A single tyrosine, the only one in the chain, lies on a strand of the target, a BON domain-containing protein from Actinomycetes. It shares a site with a largely hydrophobic helix face and an arginine-rich strand and loop. All structures and binding effects described here are computed predictions, not laboratory measurements.

Target sequence: MPEATYQVRVSGVIPDELLAELHDLTVSVEPPETVLHGSLPDQSAVVGLISRIHGLGLRLIEVRRLPAPEGPGGF

Starting design, a 70-residue helical minibinder: STAEIARRYAAIGGRRGLILFLREAIELLRRRIASRERSGRVSRETIAADKRLVAKLEAFLREEEEYARQ

Computed backbone of the complex, before any changes:
């Protein structure tokens, strides 16, 4: 199956160690939250990311799979 | 723990592994919420945030389950 795009929302600041592992993801700081956005290669990567966030003591707020970009809106 | 669940379901892999991981993680979180409500040692705001997380994870699980039927 092709990779999919995810949005992961976390309370607080992500440590640099985790940020170094995520350079394929866009990180947006929206205090008091941090948002990770981008493609993950497979579903095991999603499981791993959730587990890593929890193991670092971060508070996970939400995980979403984003739909593939819809085609142009008619024009 | 969440880490132990993740290791188990990462070995399965794919969407099935993710779905199974989510189901057990949600159940574990529900049990911890109920325990903390009984004890009263955790703030109401923290419990409410955990309940919102459960709802968000359940919605994510439903999306993944629907995608799996394609």
């Amino acid at each position: 199956m092709p990779e999919a795009t995810y949005q992961v929302r976390v309370s607080g600041v992500i440590p640099d160690e985790l940020l170094a592992e995520l350079h394929d993801l866009t990180v947006s700081v929206e205090p008091p939250e941090t948002v990770l956005h981008g493609s993950l290669p497979d579903q095991s990567a999603v499981v791993g990311l959730i587990s890593r966030i929890h193991g670092l003591g971060l508070r996970l707020i939400e995980v979403r799979r984003l739909p593939a970009p819809e085609g142009p809106g008619g024009f | 723990s969440t880490a132990e669940i993740a290791r188990r379901y990462a070995a399965i892999g794919g969407r099935r592994g993710l779905i199974l991981f989510l189901r057990e993680a949600i159940e574990l979180l529900r049990r911890r919420i109920a325990s903390r409500e009984r004890s009263g040692r955790v703030s109401r705001e923290t419990i409410a945030a955990d309940k919102r997380l459960v709802a968000k994870l359940e919605a994510f699980l439903r999306e993944e389950e629907e995608y799996a039927r394609q």

## Variant 1: Arg15Asn

Binder Arg15, on helix 2, lies near the like-charged target Arg65. When introduced into this binder, Arg15Asn has essentially no predicted effect on binding. The asparagine rests against target Gln43, and the lost repulsion apparently matters little. The starting sequence remains the working design.

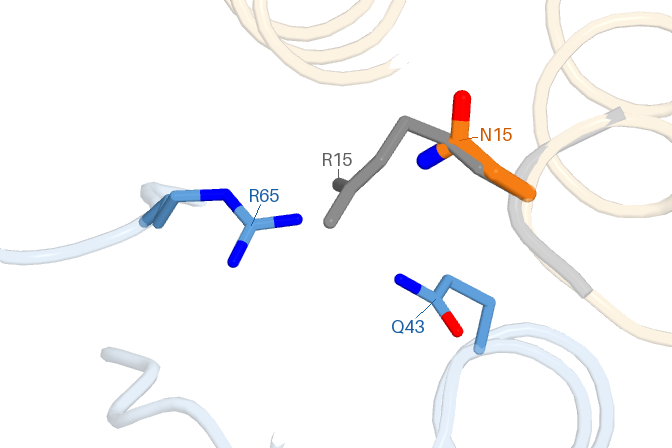
Arg15Asn, with the old side chain gray, the new one orange, and target Gln43 and Arg65 blue. Here and below, any dashes link polar atoms that lie close in one sampled model; the text goes by what most predictions agree on, which may be fewer bonds.

## Variant 2: Asp50Trp and Lys56Arg

On binder helix 3, Asp50 and Lys56 form salt bridges with target Arg59 and Glu62, respectively. The paired edits count as a loss for predicted binding and are dropped. The variant cannot be placed reliably on the target, and neither edit can be blamed alone.

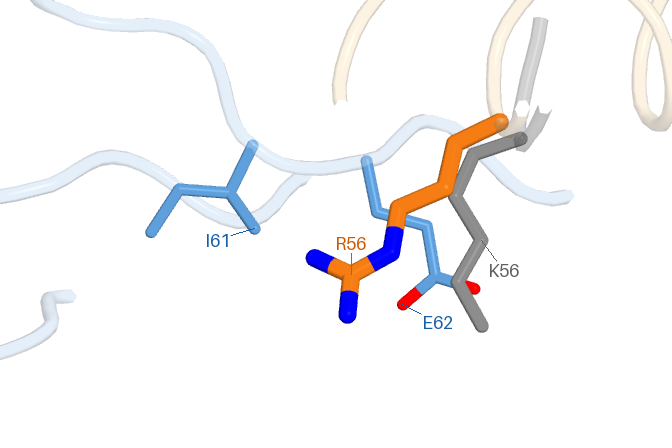
Lys56Arg beside target Ile61 and Glu62.

## Variant 3: Lys56Ala

This edit removes the binder lysine that packs and pairs with target Glu62. The computed verdict on Lys56Ala is improved binding, and it enters the working design. Alanine only grazes target Ile61 and Glu62, binder Leu53 leaves target Ile61, and binder Arg52 nears the like-charged target Arg59. However, binder Phe60 now reaches target Ile50, hydrophobic packing that may outweigh the lost salt bridge.

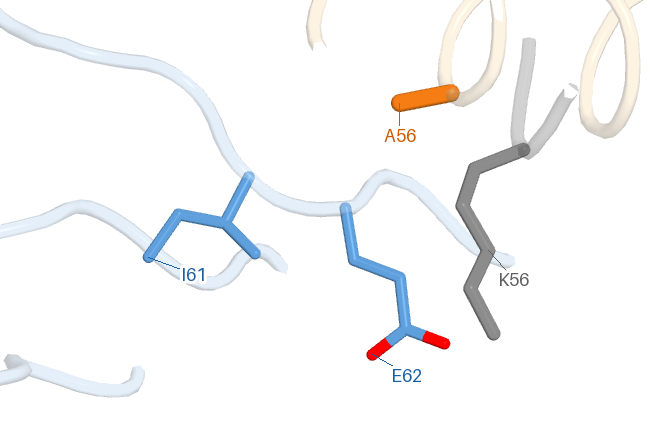
Lys56Ala beside target Ile61 and Glu62.

## Variant 4: Leu29Gln and Ala59Arg

Binder Leu29, on helix 2, brushes target His54, while binder Ala59, on helix 3, has no stable partner. With Leu29Gln and Ala59Arg, predicted affinity rises, and both are kept. The new side chains only skim target His54 and Ile61, respectively, and the bridge from binder Asp50 to target Arg59 is seen again. That bridge may help, but the gain cannot be assigned to either edit.

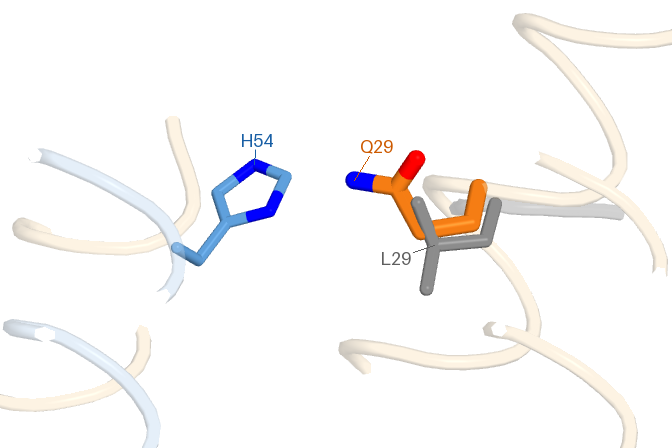
Leu29Gln next to target His54.

## Variant 5: Gly14Ala

Gly14, in a binder loop, lightly touches target Gln43. What Gly14Ala produces is much weaker predicted binding, and it is discarded. No dependable bound structure emerges. The loop may need a backbone conformation that glycine adopts more easily than other residues.

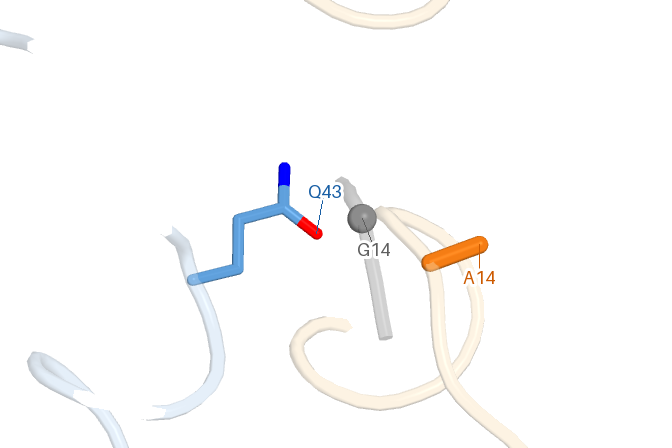
Gly14Ala near target Gln43.

## Variant 6: Gly13Tyr

The adjacent binder loop residue, Gly13, makes glancing contact with target Ser44. The Gly13Tyr variant is predicted to bind far less avidly than the working design, which stands. Its placement is uncertain, but a bulky ring could crowd the target or distort the loop.

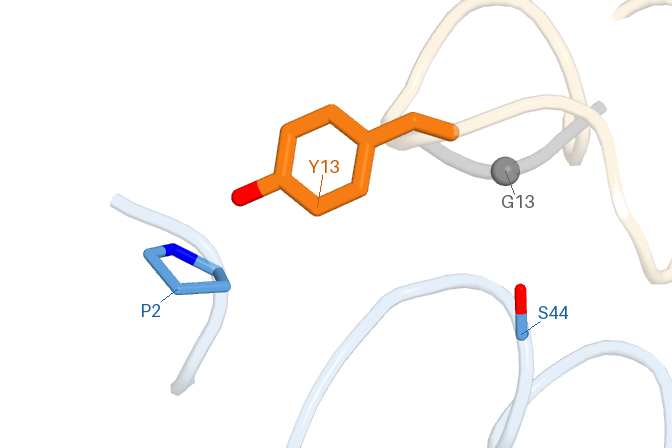
Gly13Tyr, overlaid on the earlier design's pose, with target Pro2 and Ser44.

## Variant 7: Leu57Val

Binder Leu57, on helix 3, just reaches target Ile50 and Leu60. When introduced, Leu57Val is predicted to impair binding severely, so leucine stays. The complex is poorly defined, and such light contacts do not explain the loss. Valine, shorter and branched near the backbone, may weaken the helix or its packing.

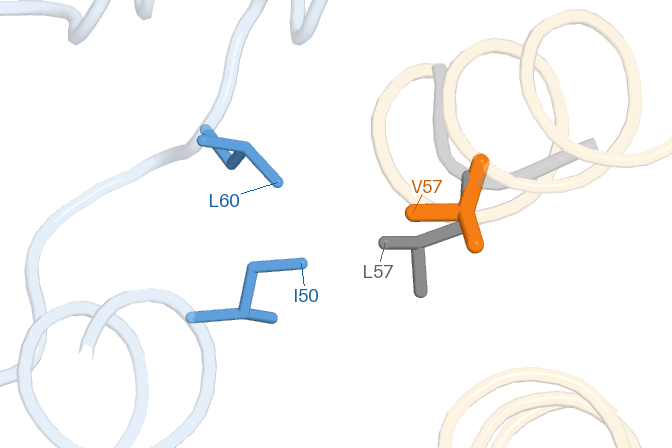
Leu57Val, overlaid on the earlier design's pose, with target Ile50 and Leu60.

## Variant 8: Phe60Tyr

Binder Phe60, on helix 3, nestles among target Tyr6, Val46, Ile50, Val63 and Arg64. Phe60Tyr rates as a heavy loss for modelled binding and is not kept. No reliable binding geometry results. In this version of the binder, the added hydroxyl may be hard to accommodate in a largely nonpolar pocket.

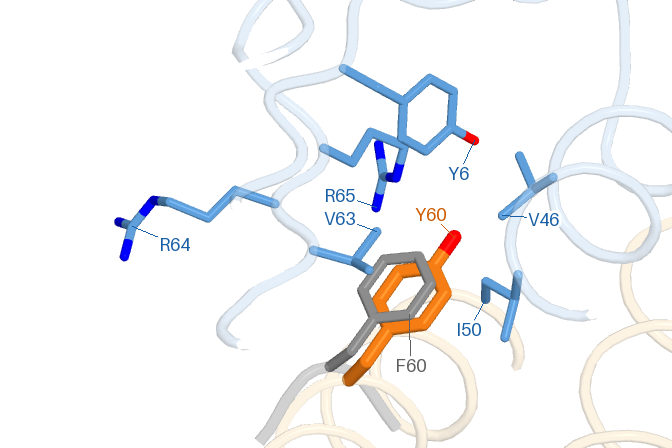
Phe60Tyr among target Tyr6, Val46, Ile50, Val63, Arg64 and Arg65.

## Variant 9: Leu53Ser

Binder Leu53, on helix 3, leans on target Leu60. The verdict on Leu53Ser is greatly improved predicted binding, and it joins the working design.

Serine lies against target Arg59 and hydrogen-bonds to the backbone of target Leu60. Binder Gln29 and Glu63 gain packing with target His54 and Pro69, respectively, although binder Ala10 loses a backbone hydrogen bond to target Ser44. A small polar side chain plausibly satisfies the target's backbone while letting the helix settle closer.

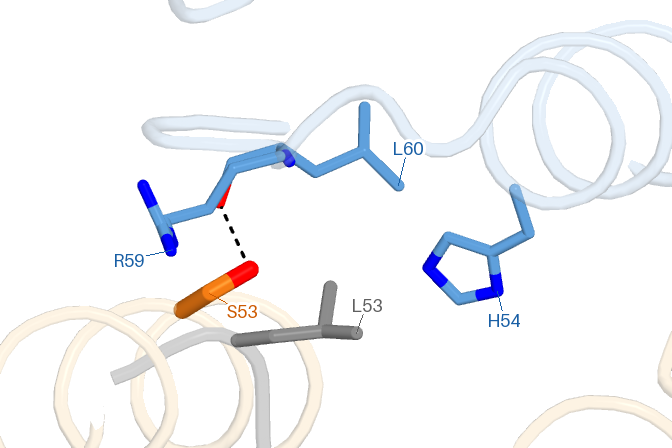
Leu53Ser with target His54, Arg59 and Leu60.

## Variant 10: Phe60Ile

This edit replaces the binder ring lodged in the pocket around target Ile50 and Val63. With Phe60Ile, computed affinity falls sharply, so phenylalanine stays. Isoleucine retains only target Val63. Binder Thr2 loses its hydrogen bond to target His54, and binder Glu63 and Tyr67 lose packing with target Pro69 and Arg65. The smaller side chain probably underfills the pocket, loosening the wider interface.

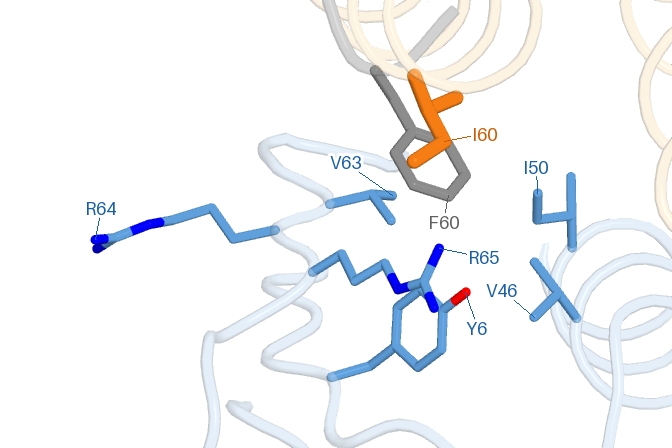
Phe60Ile among target Tyr6, Val46, Ile50, Val63, Arg64 and Arg65.

## Variant 11: Gly14Gln

Binder Gly14, which grazes target Gln43, receives a long polar side chain. What Gly14Gln produces is weaker modelled binding, and it is set aside. Glutamine meets target Met1, and binder Arg15 and Leu18 gain backbone hydrogen bonds with target Gln43. However, binder Leu18 and Glu63 lose packing with target Val47 and Pro69, and binder Thr2 loses its hydrogen bond to target His54. As with alanine, replacing glycine may reshape the loop and shift the binder.

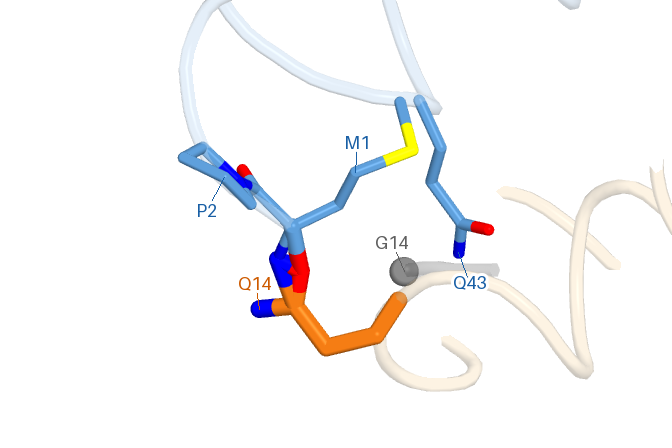
Gly14Gln with target Met1, Pro2 and Gln43.

## Variant 12: Tyr67Phe

Binder Tyr67, late in helix 3, rests on target Arg65 and Pro69 and hydrogen-bonds to the backbone of target Pro67. The Tyr67Phe variant is expected to bind about as well as the working design, which is retained. The ring still contacts target Arg65, suggesting that the hydroxyl adds little.

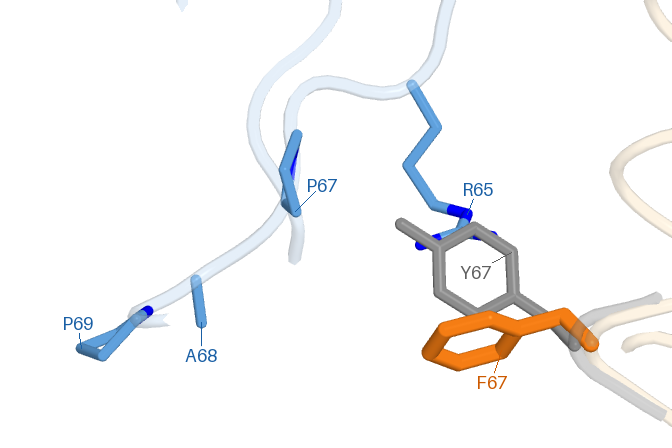
Tyr67Phe with target Arg65, Pro67, Ala68 and Pro69.

## Variant 13: Phe60Tyr alongside Ser53

Binder Phe60, still in its pocket, again gains a hydroxyl, now in a design carrying Ser53. When introduced here, Phe60Tyr has no appreciable effect on predicted binding and is not adopted. Tyrosine keeps target Val46, Val63 and Arg64 but not Tyr6 or Ile50, while binder Ala56 settles against target Ile61. The contrast with variant 8 suggests that Ser53 steadies the interface enough to tolerate an altered fit.

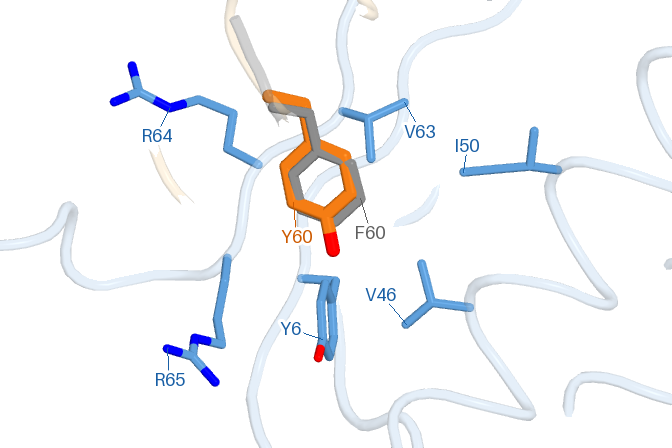
Phe60Tyr with target Tyr6, Val46, Ile50, Val63, Arg64 and Arg65.

## Variant 14: Glu63Asp

Binder Glu63, on helix 3, forms a salt bridge with target Arg64 and touches target Pro69. Glu63Asp can be called neutral for predicted binding, and glutamate stays. The shorter aspartate holds no lasting contact, so both interactions appear dispensable.

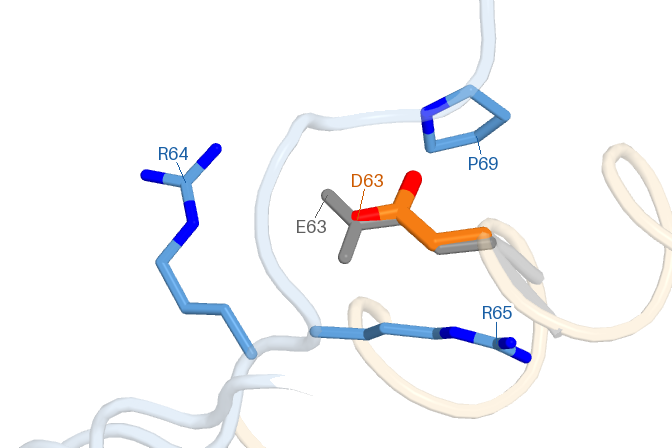
Glu63Asp near target Arg64, Arg65 and Pro69.

## Variant 15: Arg15Trp and Ser53Glu

Binder Arg15 sits near target Arg65, while binder Ser53 engages target Arg59 and the backbone of target Leu60. The computed verdict on the pair is greatly reduced binding, and both are dropped. Tryptophan scarcely reaches target Gln43. Glutamate keeps serine's contacts and adds packing with target Leu60, while binder Glu63 leaves target Pro69. These contacts do not explain the loss. Renewed bulk at binder position 53 might, but neither edit is tested alone.

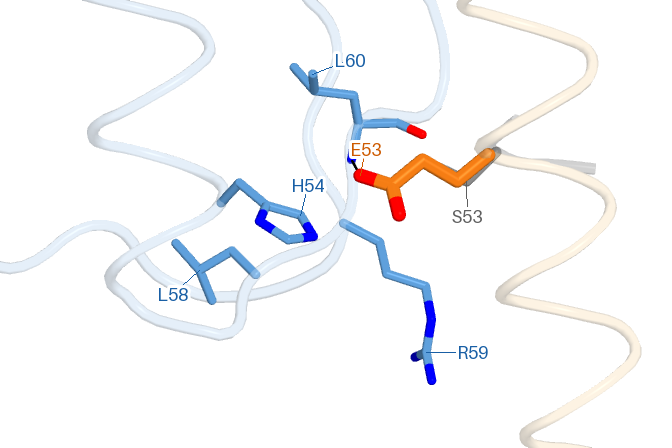
Ser53Glu with target His54, Leu58, Arg59 and Leu60.

## Variant 16: Asp50Lys

This edit reverses the charge of binder Asp50, the salt-bridge partner of target Arg59. With Asp50Lys, predicted affinity falls, so aspartate stays. Lysine makes only marginal contact with that arginine, and binder Gln29 loses its packing with target His54. Exchanging attraction for repulsion is the likely cause.

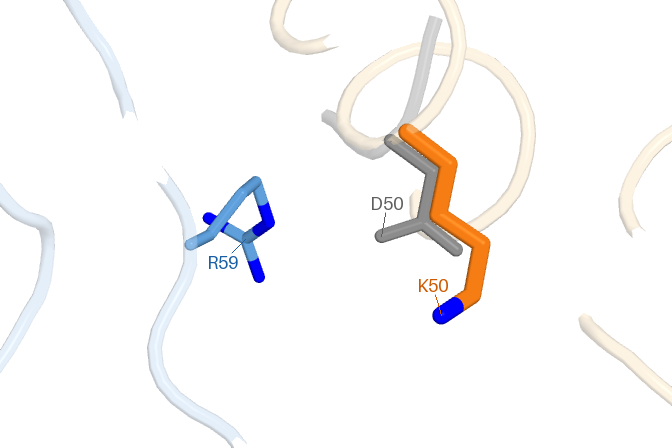
Asp50Lys beside target Arg59.

## The final design and the target's preferences

The best design overall carries Leu29Gln, Leu53Ser, Lys56Ala and Ala59Arg. It is predicted to bind far better than the start, with a confidently modelled interface.

Final sequence: STAEIARRYAAIGGRRGLILFLREAIELQRRRIASRERSGRVSRETIAADKRSVAALERFLREEEEYARQ

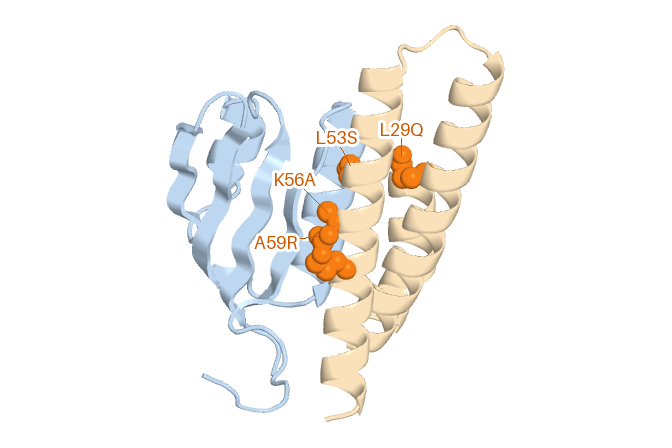
The final complex, with the target pale blue, the binder pale orange, and side chains that differ from the start as orange spheres.

The predictions favor a hydrophobic center, with an aromatic ring at binder position 60, most dependably phenylalanine, between the target's helix and strands. Binder Leu18 and Phe21 also cover that helix, although neither is varied. Nearby, the predictions favor a small serine at binder position 53 to bond with the target's backbone, aspartate at 50 to face target Arg59, and alanine over lysine at 56. Binder Gln29 and Arg59 are supported only as a pair.

Binder positions 15, 63 and 67 tolerate the single edits tried. The changes predicted to be worth avoiding are replacing the loop glycines at 13 and 14, shortening Leu57 to valine, removing the ring at 60, and placing a positive charge at 50.